The target is glutathione S-transferase, N-terminal domain-containing protein 1, from Pseudomonas, and its sequence here may cover just one domain.

Target sequence: MAHLIRISDVPRARWIALRDQLAADGWTLIRGGGLDHSWATLHRGEPVIEMQWDNWTEGEITYAQEQAGLIEAQLPEDIRALPKAP

Starting minibinder sequence: SRIKRKAIALMRRYLSQVENATEEEKKRFDPEGAVKRFIKFLKSLGISPDSPAMINAKELLKAVKAIPNFTLEDFEKYKRAITVIINQAIKLLQ

The two are predicted to dock like this:
């Protein structure tokens, strides 16, 4: 059964910096959104990171628990250290 | 309070974004989603469902859902409506 790991309350500026850093590190970025929200999906082979924020809430990062080891090893230390929720 | 001041700042920033929206941003605009996310925000602030801001936000949601092909003219109407609603919400928080 697939479970998602969720990192919430990421400040918008840090969310944007993380998205861009992952893309620069070789993750394939697909992004979208509009005036009041933004999302990004980052692929590196099988691992997938989903990211979103909207104008009214802070940023969010989600990924599959099954891929958490691989994904977390590639996250910056400050992001890796943030609280995670099922 | 700090929570109210942040909420007011976010709402004022959104009004600026709407006022200065580029043609590309207007073309990609999702009015139904935007109003739903805004209503959720108002609820998170504890704004009463009977307040003018909440009533008018819910009416705006109905109005945008009824538009089959959202045009630039519709965006201008949305801009005027959301400006009124946000000013009502700010007044409640002050």

Every structure and outcome below is a model's prediction, and none has been checked by experiment.

The first variant changes the binder's Phe29 to Tyr and Phe38 to Thr, and the predicted effect is negative. In the starting design, Phe29 sits in a loop against the target's Leu35, while Phe38, in helix 3, rests on the target's Trp56. Both substitutions add a hydroxyl to a hydrophobic contact, and one also removes a ring. The variant cannot be placed reliably on the target, and this result alone does not say which change is responsible. The starting design remains the running best.

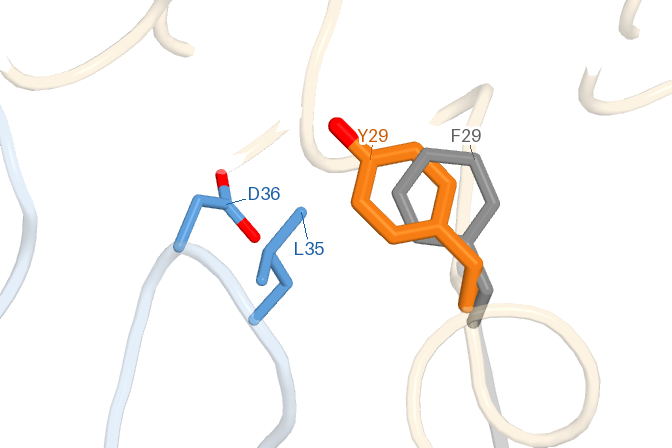
Phe29 to Tyr beside the target's Leu35 and Asp36, with the old side chain in gray, the new one in orange and target residues in blue. Throughout, dashed lines are the polar contacts of just the one model drawn; the description keeps to bonds found in a majority of the models.

Changing Arg13 to Tyr, in the binder's helix 1, leaves the score about level. The arginine lies near the target's Arg12, a pairing of like charges, whereas the tyrosine only grazes the target's Asn55. Any relief from repulsion brings no clear benefit, and the substitution is not kept.

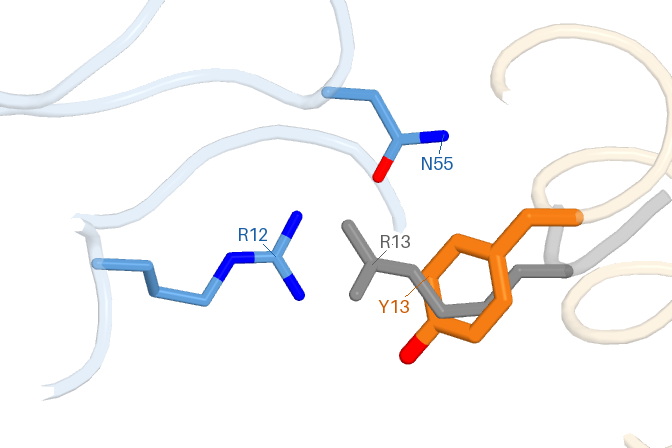
Arg13 to Tyr, with the target's Arg12 and Asn55.

Arg37 to Val is expected to hurt badly. From the binder's helix 3, the arginine forms a salt bridge with the target's Asp36, hydrogen-bonds to its His37 and lies against both His37 and Asp54. Valine has neither the length nor the charge to serve this acidic patch, which probably explains why no dependable binding arrangement emerges. Arg37 stays.

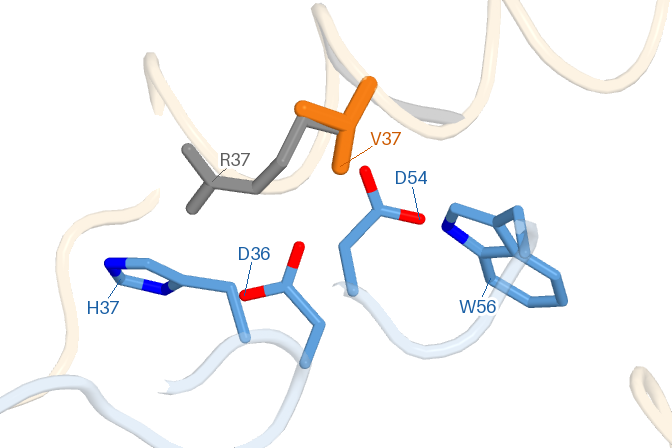
Arg37 to Val, laid onto the earlier design's pose, with the target's Asp36, His37, Asp54 and Trp56.

A variant combining Leu10 to Ala with Ala34 to His is far inferior by the score. The binder's Leu10, in helix 1, covers part of the target's Trp56, and Ala34, in helix 3, just reaches the target's Asp36. The variant's position on the target is too uncertain to yield new contacts. Alanine may leave the tryptophan uncovered, or histidine may crowd the aspartate, but the effects cannot be separated. Both are dropped.

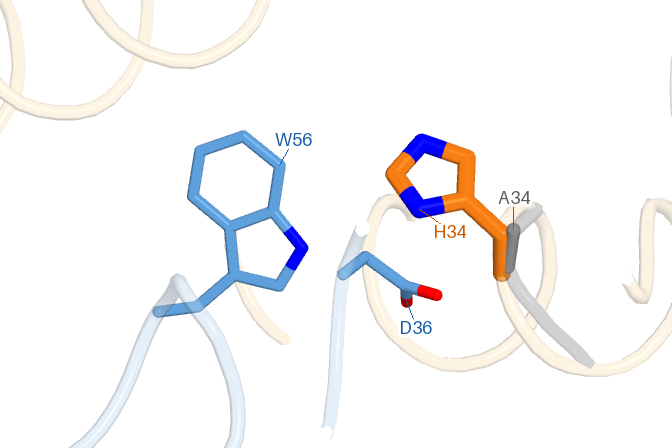
Ala34 to His, laid onto the earlier design's pose, with the target's Asp36 and Trp56.

On its own, Phe38 to Thr is predicted to stabilize the complex. The smaller side chain only brushes the target's Trp56, yet the interface around it rearranges. The binder's Arg13 gains a salt bridge to the target's Glu58, and its Glu25 gains one to the target's Arg12. In exchange, binder Lys6 loses Glu58, Arg37 loses its hydrogen bond to His37 and its packing on Asp54, and Arg28 approaches the target's like-charged Arg31. Removing the ring may let the binder settle differently against the target.

This variant becomes the running best. It also suggests that the first variant's trouble came from Tyr29, alone or in combination with Thr38.

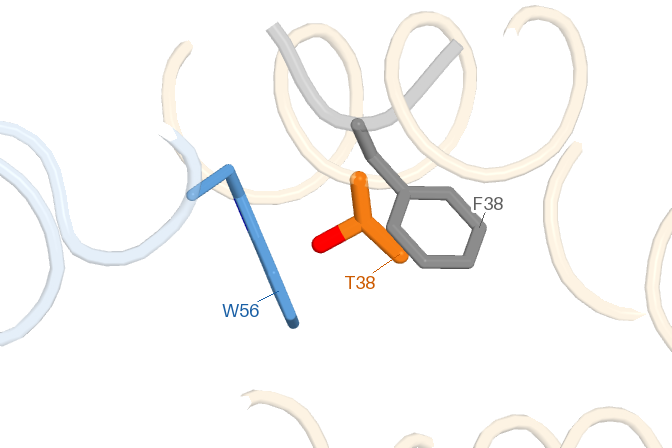
Phe38 to Thr, with the target's Trp56.

Gln17 to Leu, in the binder's helix 1, is expected to help. Old and new side chains alike make only glancing contact with the target's Arg12, Leu35, Trp53 and Asn55, so the contacts do not explain the gain. Leucine may be easier than a polar amide to shield from water near Leu35 and Trp53, and it also favors a helix. Leu17 joins Thr38 in the running best.

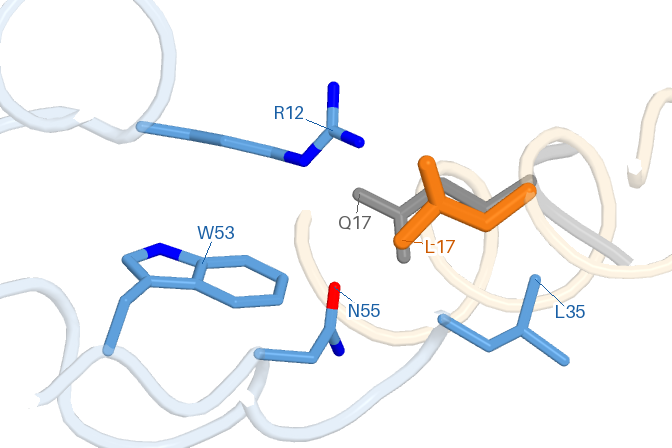
Gln17 to Leu among the target's Arg12, Leu35, Trp53 and Asn55.

For Arg37 to Asn together with Phe41 to Trp, the predicted effect is strongly negative. The binder's Arg37 had been pairing with the target's Asp36 and resting on its His37, while the short, neutral asparagine merely skims Asp54 and Trp56. Further along helix 3, Trp41 lies against the target's Trp56 as Phe41 did. The lost salt bridge is a plausible cause, given the valine result, though the larger ring could also contribute. Neither substitution is carried forward.

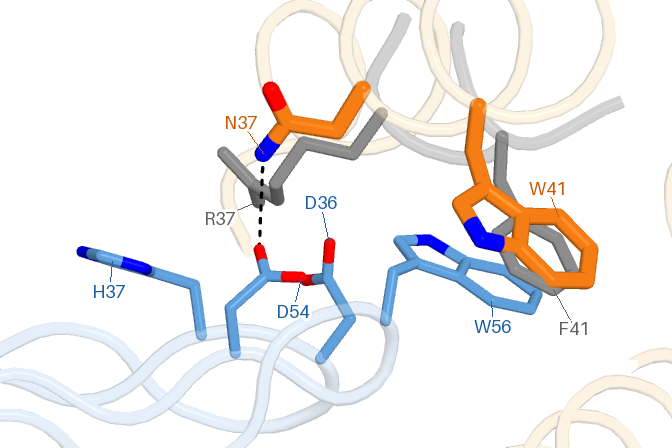
Arg37 to Asn and Phe41 to Trp, with the target's Asp36, His37, Asp54 and Trp56.

Arg13 to Asn is predicted to destabilize the complex. In the running best, the binder's Arg13 hydrogen-bonds to the side chain and backbone of the target's Asn55 and forms a salt bridge with its Glu58. Asparagine keeps a hydrogen bond to Asn55 but gives up the rest. The bridge from binder Glu25 to target Arg12 also goes, and new packing by binder Leu17 and Ala21 on the target's Leu35 evidently does not compensate.

Tyrosine was tolerated here in the starting design, where Arg13 had none of these partners. A residue's value therefore seems to depend on how the rest of the binder positions it. Arg13 is retained.

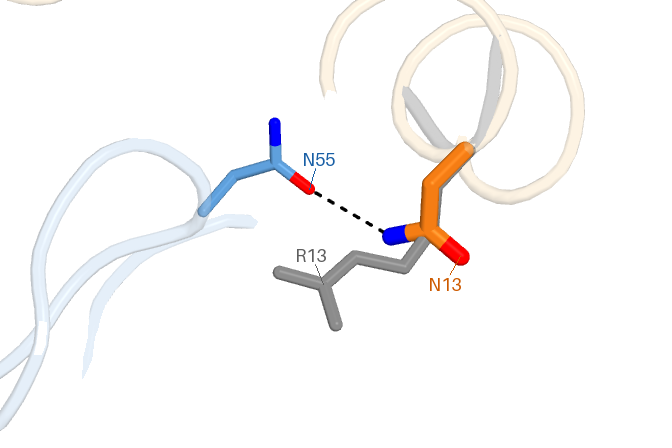
Arg13 to Asn near the target's Asn55, with the old binder laid onto the new pose.

Pairing Leu17 to Gln with Arg37 to Lys gives a variant that is much inferior by the score. Its local contacts look reasonable: Gln17 hydrogen-bonds to the target's Arg12, and Lys37 forms salt bridges with the target's Asp36 and Asp54, leaning on Trp56 instead of His37. Elsewhere, however, binder Leu10 loses its backbone hydrogen bond to target Asn55, and binder Glu25 loses its bridge to Arg12.

Restoring glutamine undoes an earlier gain, so lysine cannot take all the blame. Still, a positive charge at position 37 does not rescue this variant, and arginine's broad, flat end may matter too. The running best is unchanged.

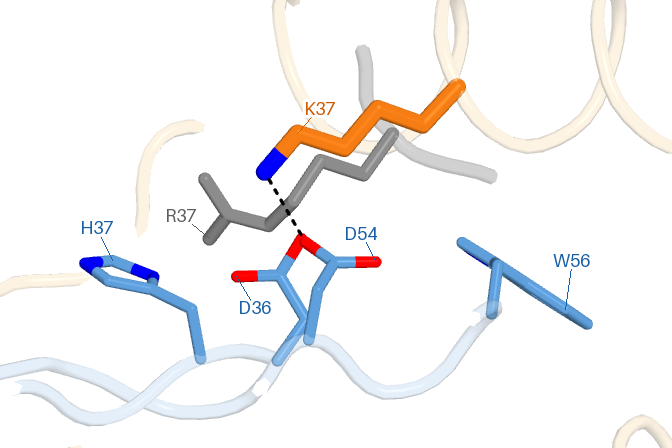
Arg37 to Lys, with the target's Asp36, His37, Asp54 and Trp56.

With Thr38 to Ile, the predicted effect is neutral. In the running best, the binder's threonine now sits against the target's Trp56, and isoleucine does the same, although the bridge between binder Glu25 and target Arg12 drops out. Both side chains branch close to the backbone and are smaller than phenylalanine, suggesting that compactness matters more here than the hydroxyl. Thr38 stays.

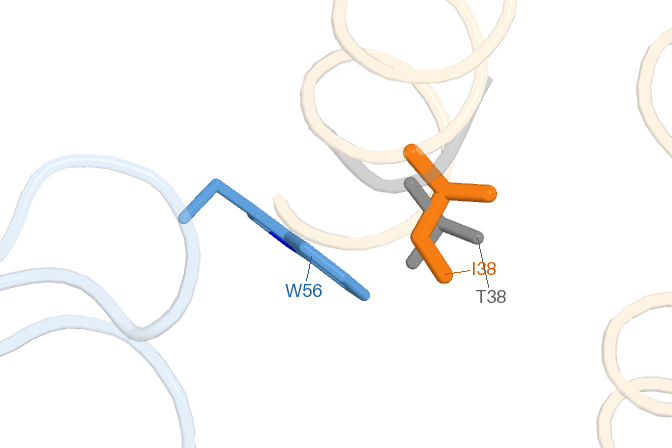
Thr38 to Ile against the target's Trp56.

Leu10 to Lys plus Glu59 to Lys is expected to make little difference. Like leucine, the binder's Lys10 keeps the backbone hydrogen bond to the target's Asn55 and lies along its Trp56. It adds a hydrogen bond to the Trp56 backbone and contact with Glu58, so lysine's long hydrocarbon stem can apparently stand in for leucine. Position 59, in the binder's helix 4, has no consistent target contact in either form. Binder Ile86 comes onto Trp56 while Glu25 loses the target's Arg12, and neither substitution is kept.

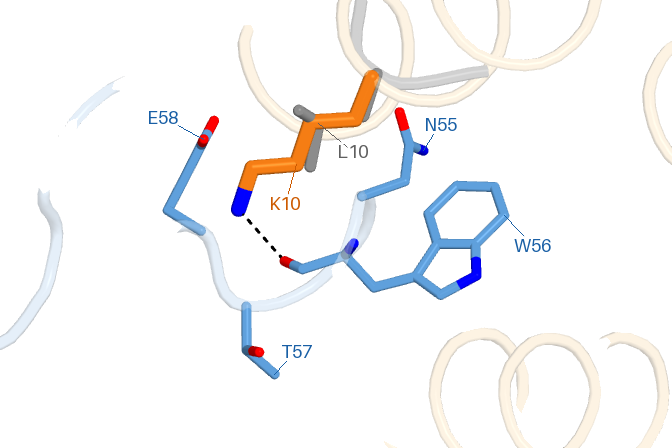
Leu10 to Lys, with the target's Asn55, Trp56, Thr57 and Glu58.

The variant with Lys6 to Arg and Ala34 to Ser is superior by the score. The binder's Lys6, in helix 1, had no lasting contact in the running best, whereas Arg6 forms a salt bridge with the target's Glu58. Ser34 turns alanine's faint contact with the target's Asp36 into a hydrogen bond while adding little bulk. Binder Leu17 also settles onto the target's Leu35. Each substitution gives an acidic side chain a suitable partner, but neither can be credited separately. Both enter the running best.

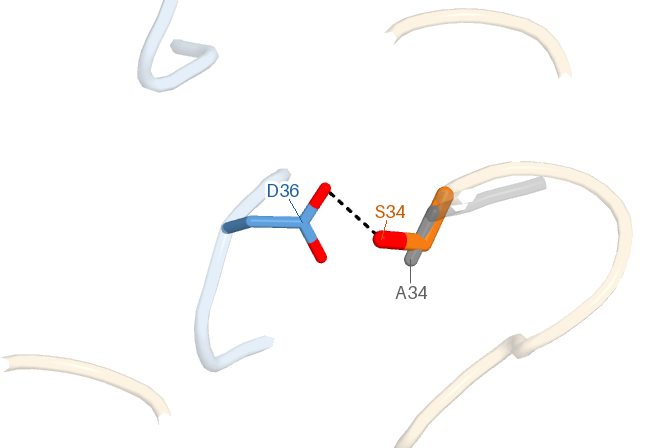
Ala34 to Ser beside the target's Asp36.

Val18 to Leu, in the binder's helix 1, has no clear predicted effect. Either side chain only skirts the target's Leu35, and the variant loses the packing of binder Tyr14 on target Asn55 and of Leu17 on Leu35. Extra hydrophobic bulk seems to offer little at this edge of the interface, so Val18 remains.

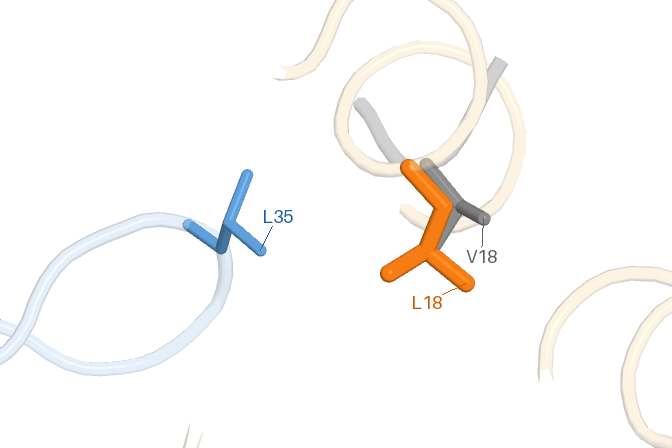
Val18 to Leu near the target's Leu35.

Met11 to Arg is expected to hurt. The binder's methionine, in helix 1, rests on the target's Trp56, which the arginine hardly reaches. Binder Thr38 also loses its packing on that ring, although Ile86 gains some. A flexible, uncharged side chain probably fits this hydrophobic spot better than a charged one with no acidic partner. Met11 is kept.

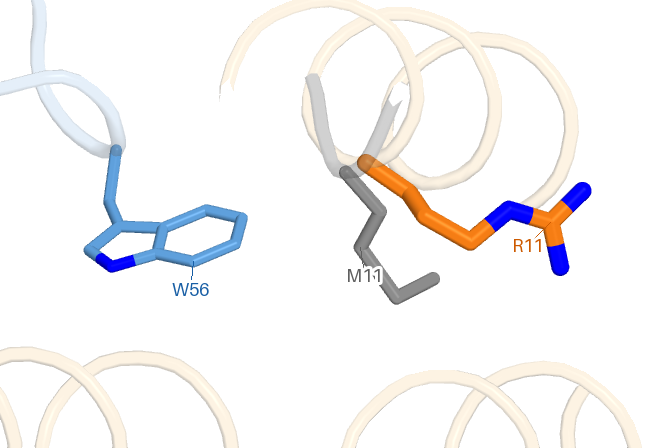
Met11 to Arg, with the target's Trp56.

Changing Arg28 to Trp, in the binder's helix 2, leaves the predicted stability essentially unchanged. It removes a positive charge from beside the target's Arg31, but the tryptophan makes only slight contact with the target's Gly33. The repulsion may be mild, perhaps screened by water, and the new ring finds little to cover. Arg28 stays.

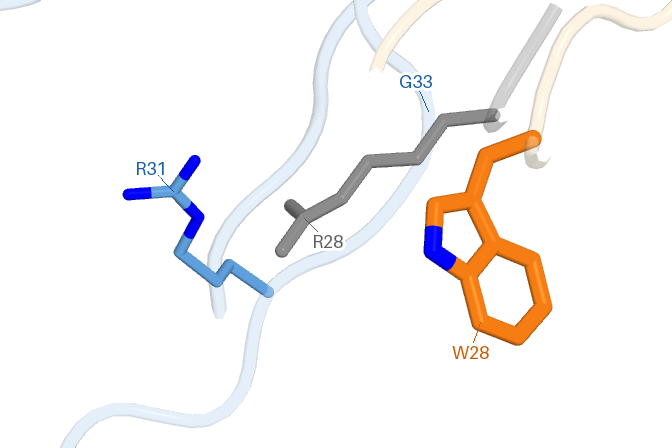
Arg28 to Trp, with the target's Arg31 and Gly33.

Together, Leu10 to Ile and Met11 to Phe are predicted to destabilize the complex substantially. Both new binder residues still lie against the target's Trp56, and Ile10 keeps the backbone hydrogen bond to Asn55 while also packing on it. Their neighbors shift: binder Tyr14 comes off target Asn55, Thr38 comes off Trp56, and Arg37 trades Asp54 for Trp56, while Leu17 gains the target's Trp53. Stiffer side chains may disturb the fit around Trp56, though these contacts do not fully explain so large a loss or assign it to either substitution. Both are discarded.

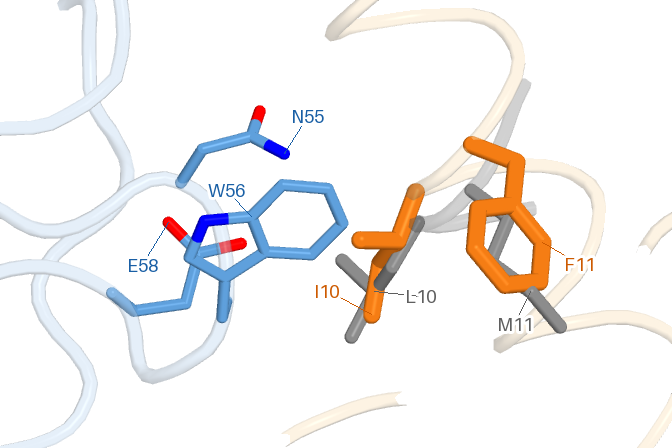
Leu10 to Ile and Met11 to Phe, with the target's Asn55, Trp56 and Glu58.

The best design overall carries Lys6 to Arg, Gln17 to Leu, Ala34 to Ser and Phe38 to Thr. It is far superior to the starting design by the score, and its interface is predicted with confidence.

Final sequence: SRIKRRAIALMRRYLSLVENATEEEKKRFDPEGSVKRTIKFLKSLGISPDSPAMINAKELLKAVKAIPNFTLEDFEKYKRAITVIINQAIKLLQ

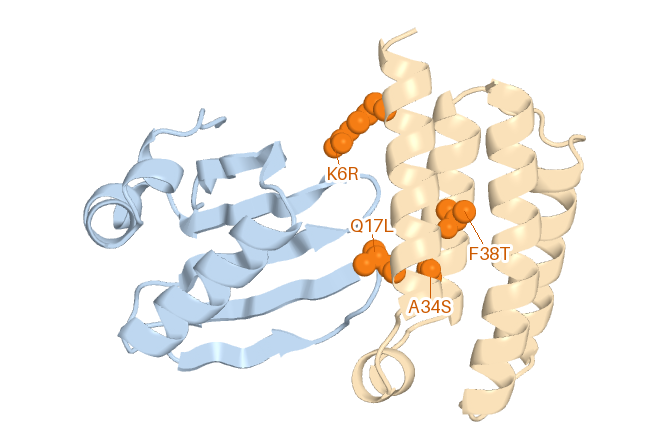
The whole final complex, with the target in pale blue, the binder in pale orange and side chains that differ from the start as orange spheres.

The predictions favor a binder that encloses the target's Trp56 and Leu35 with well-fitting, mostly hydrophobic side chains. Around Trp56, these are the binder's Leu10, Met11, Tyr14, Thr38 and Phe41. Position 38 suits a compact threonine or isoleucine, position 11 does best with methionine among the residues tried, and position 10 appears to accept lysine's long stem. The target's Leu35 is covered by binder Leu17, Phe29 and Phe75, along with Glu25, and leucine is preferred over glutamine at 17.

For the target's polar residues, the predictions favor arginines and a small hydrogen-bond donor. Binder Arg37 pairs with Asp36 and lies against His37 and Asp54, and every variant replacing it fares far worse. Binder Arg13 engages Asn55 and Glu58, while Arg6 and Ser34, supported only as a pair, meet Glu58 and Asp36 respectively.

The changes to avoid, on these predictions, are replacing Arg37, shortening Arg13 once it has its partners, putting a charge at 11 and, less certainly, adding a hydroxyl at 29. Ala10 with His34 and Ile10 with Phe11 are also disfavored as combinations. Larger hydrophobic residues at the peripheral positions 18 and 28 bring no predicted gain.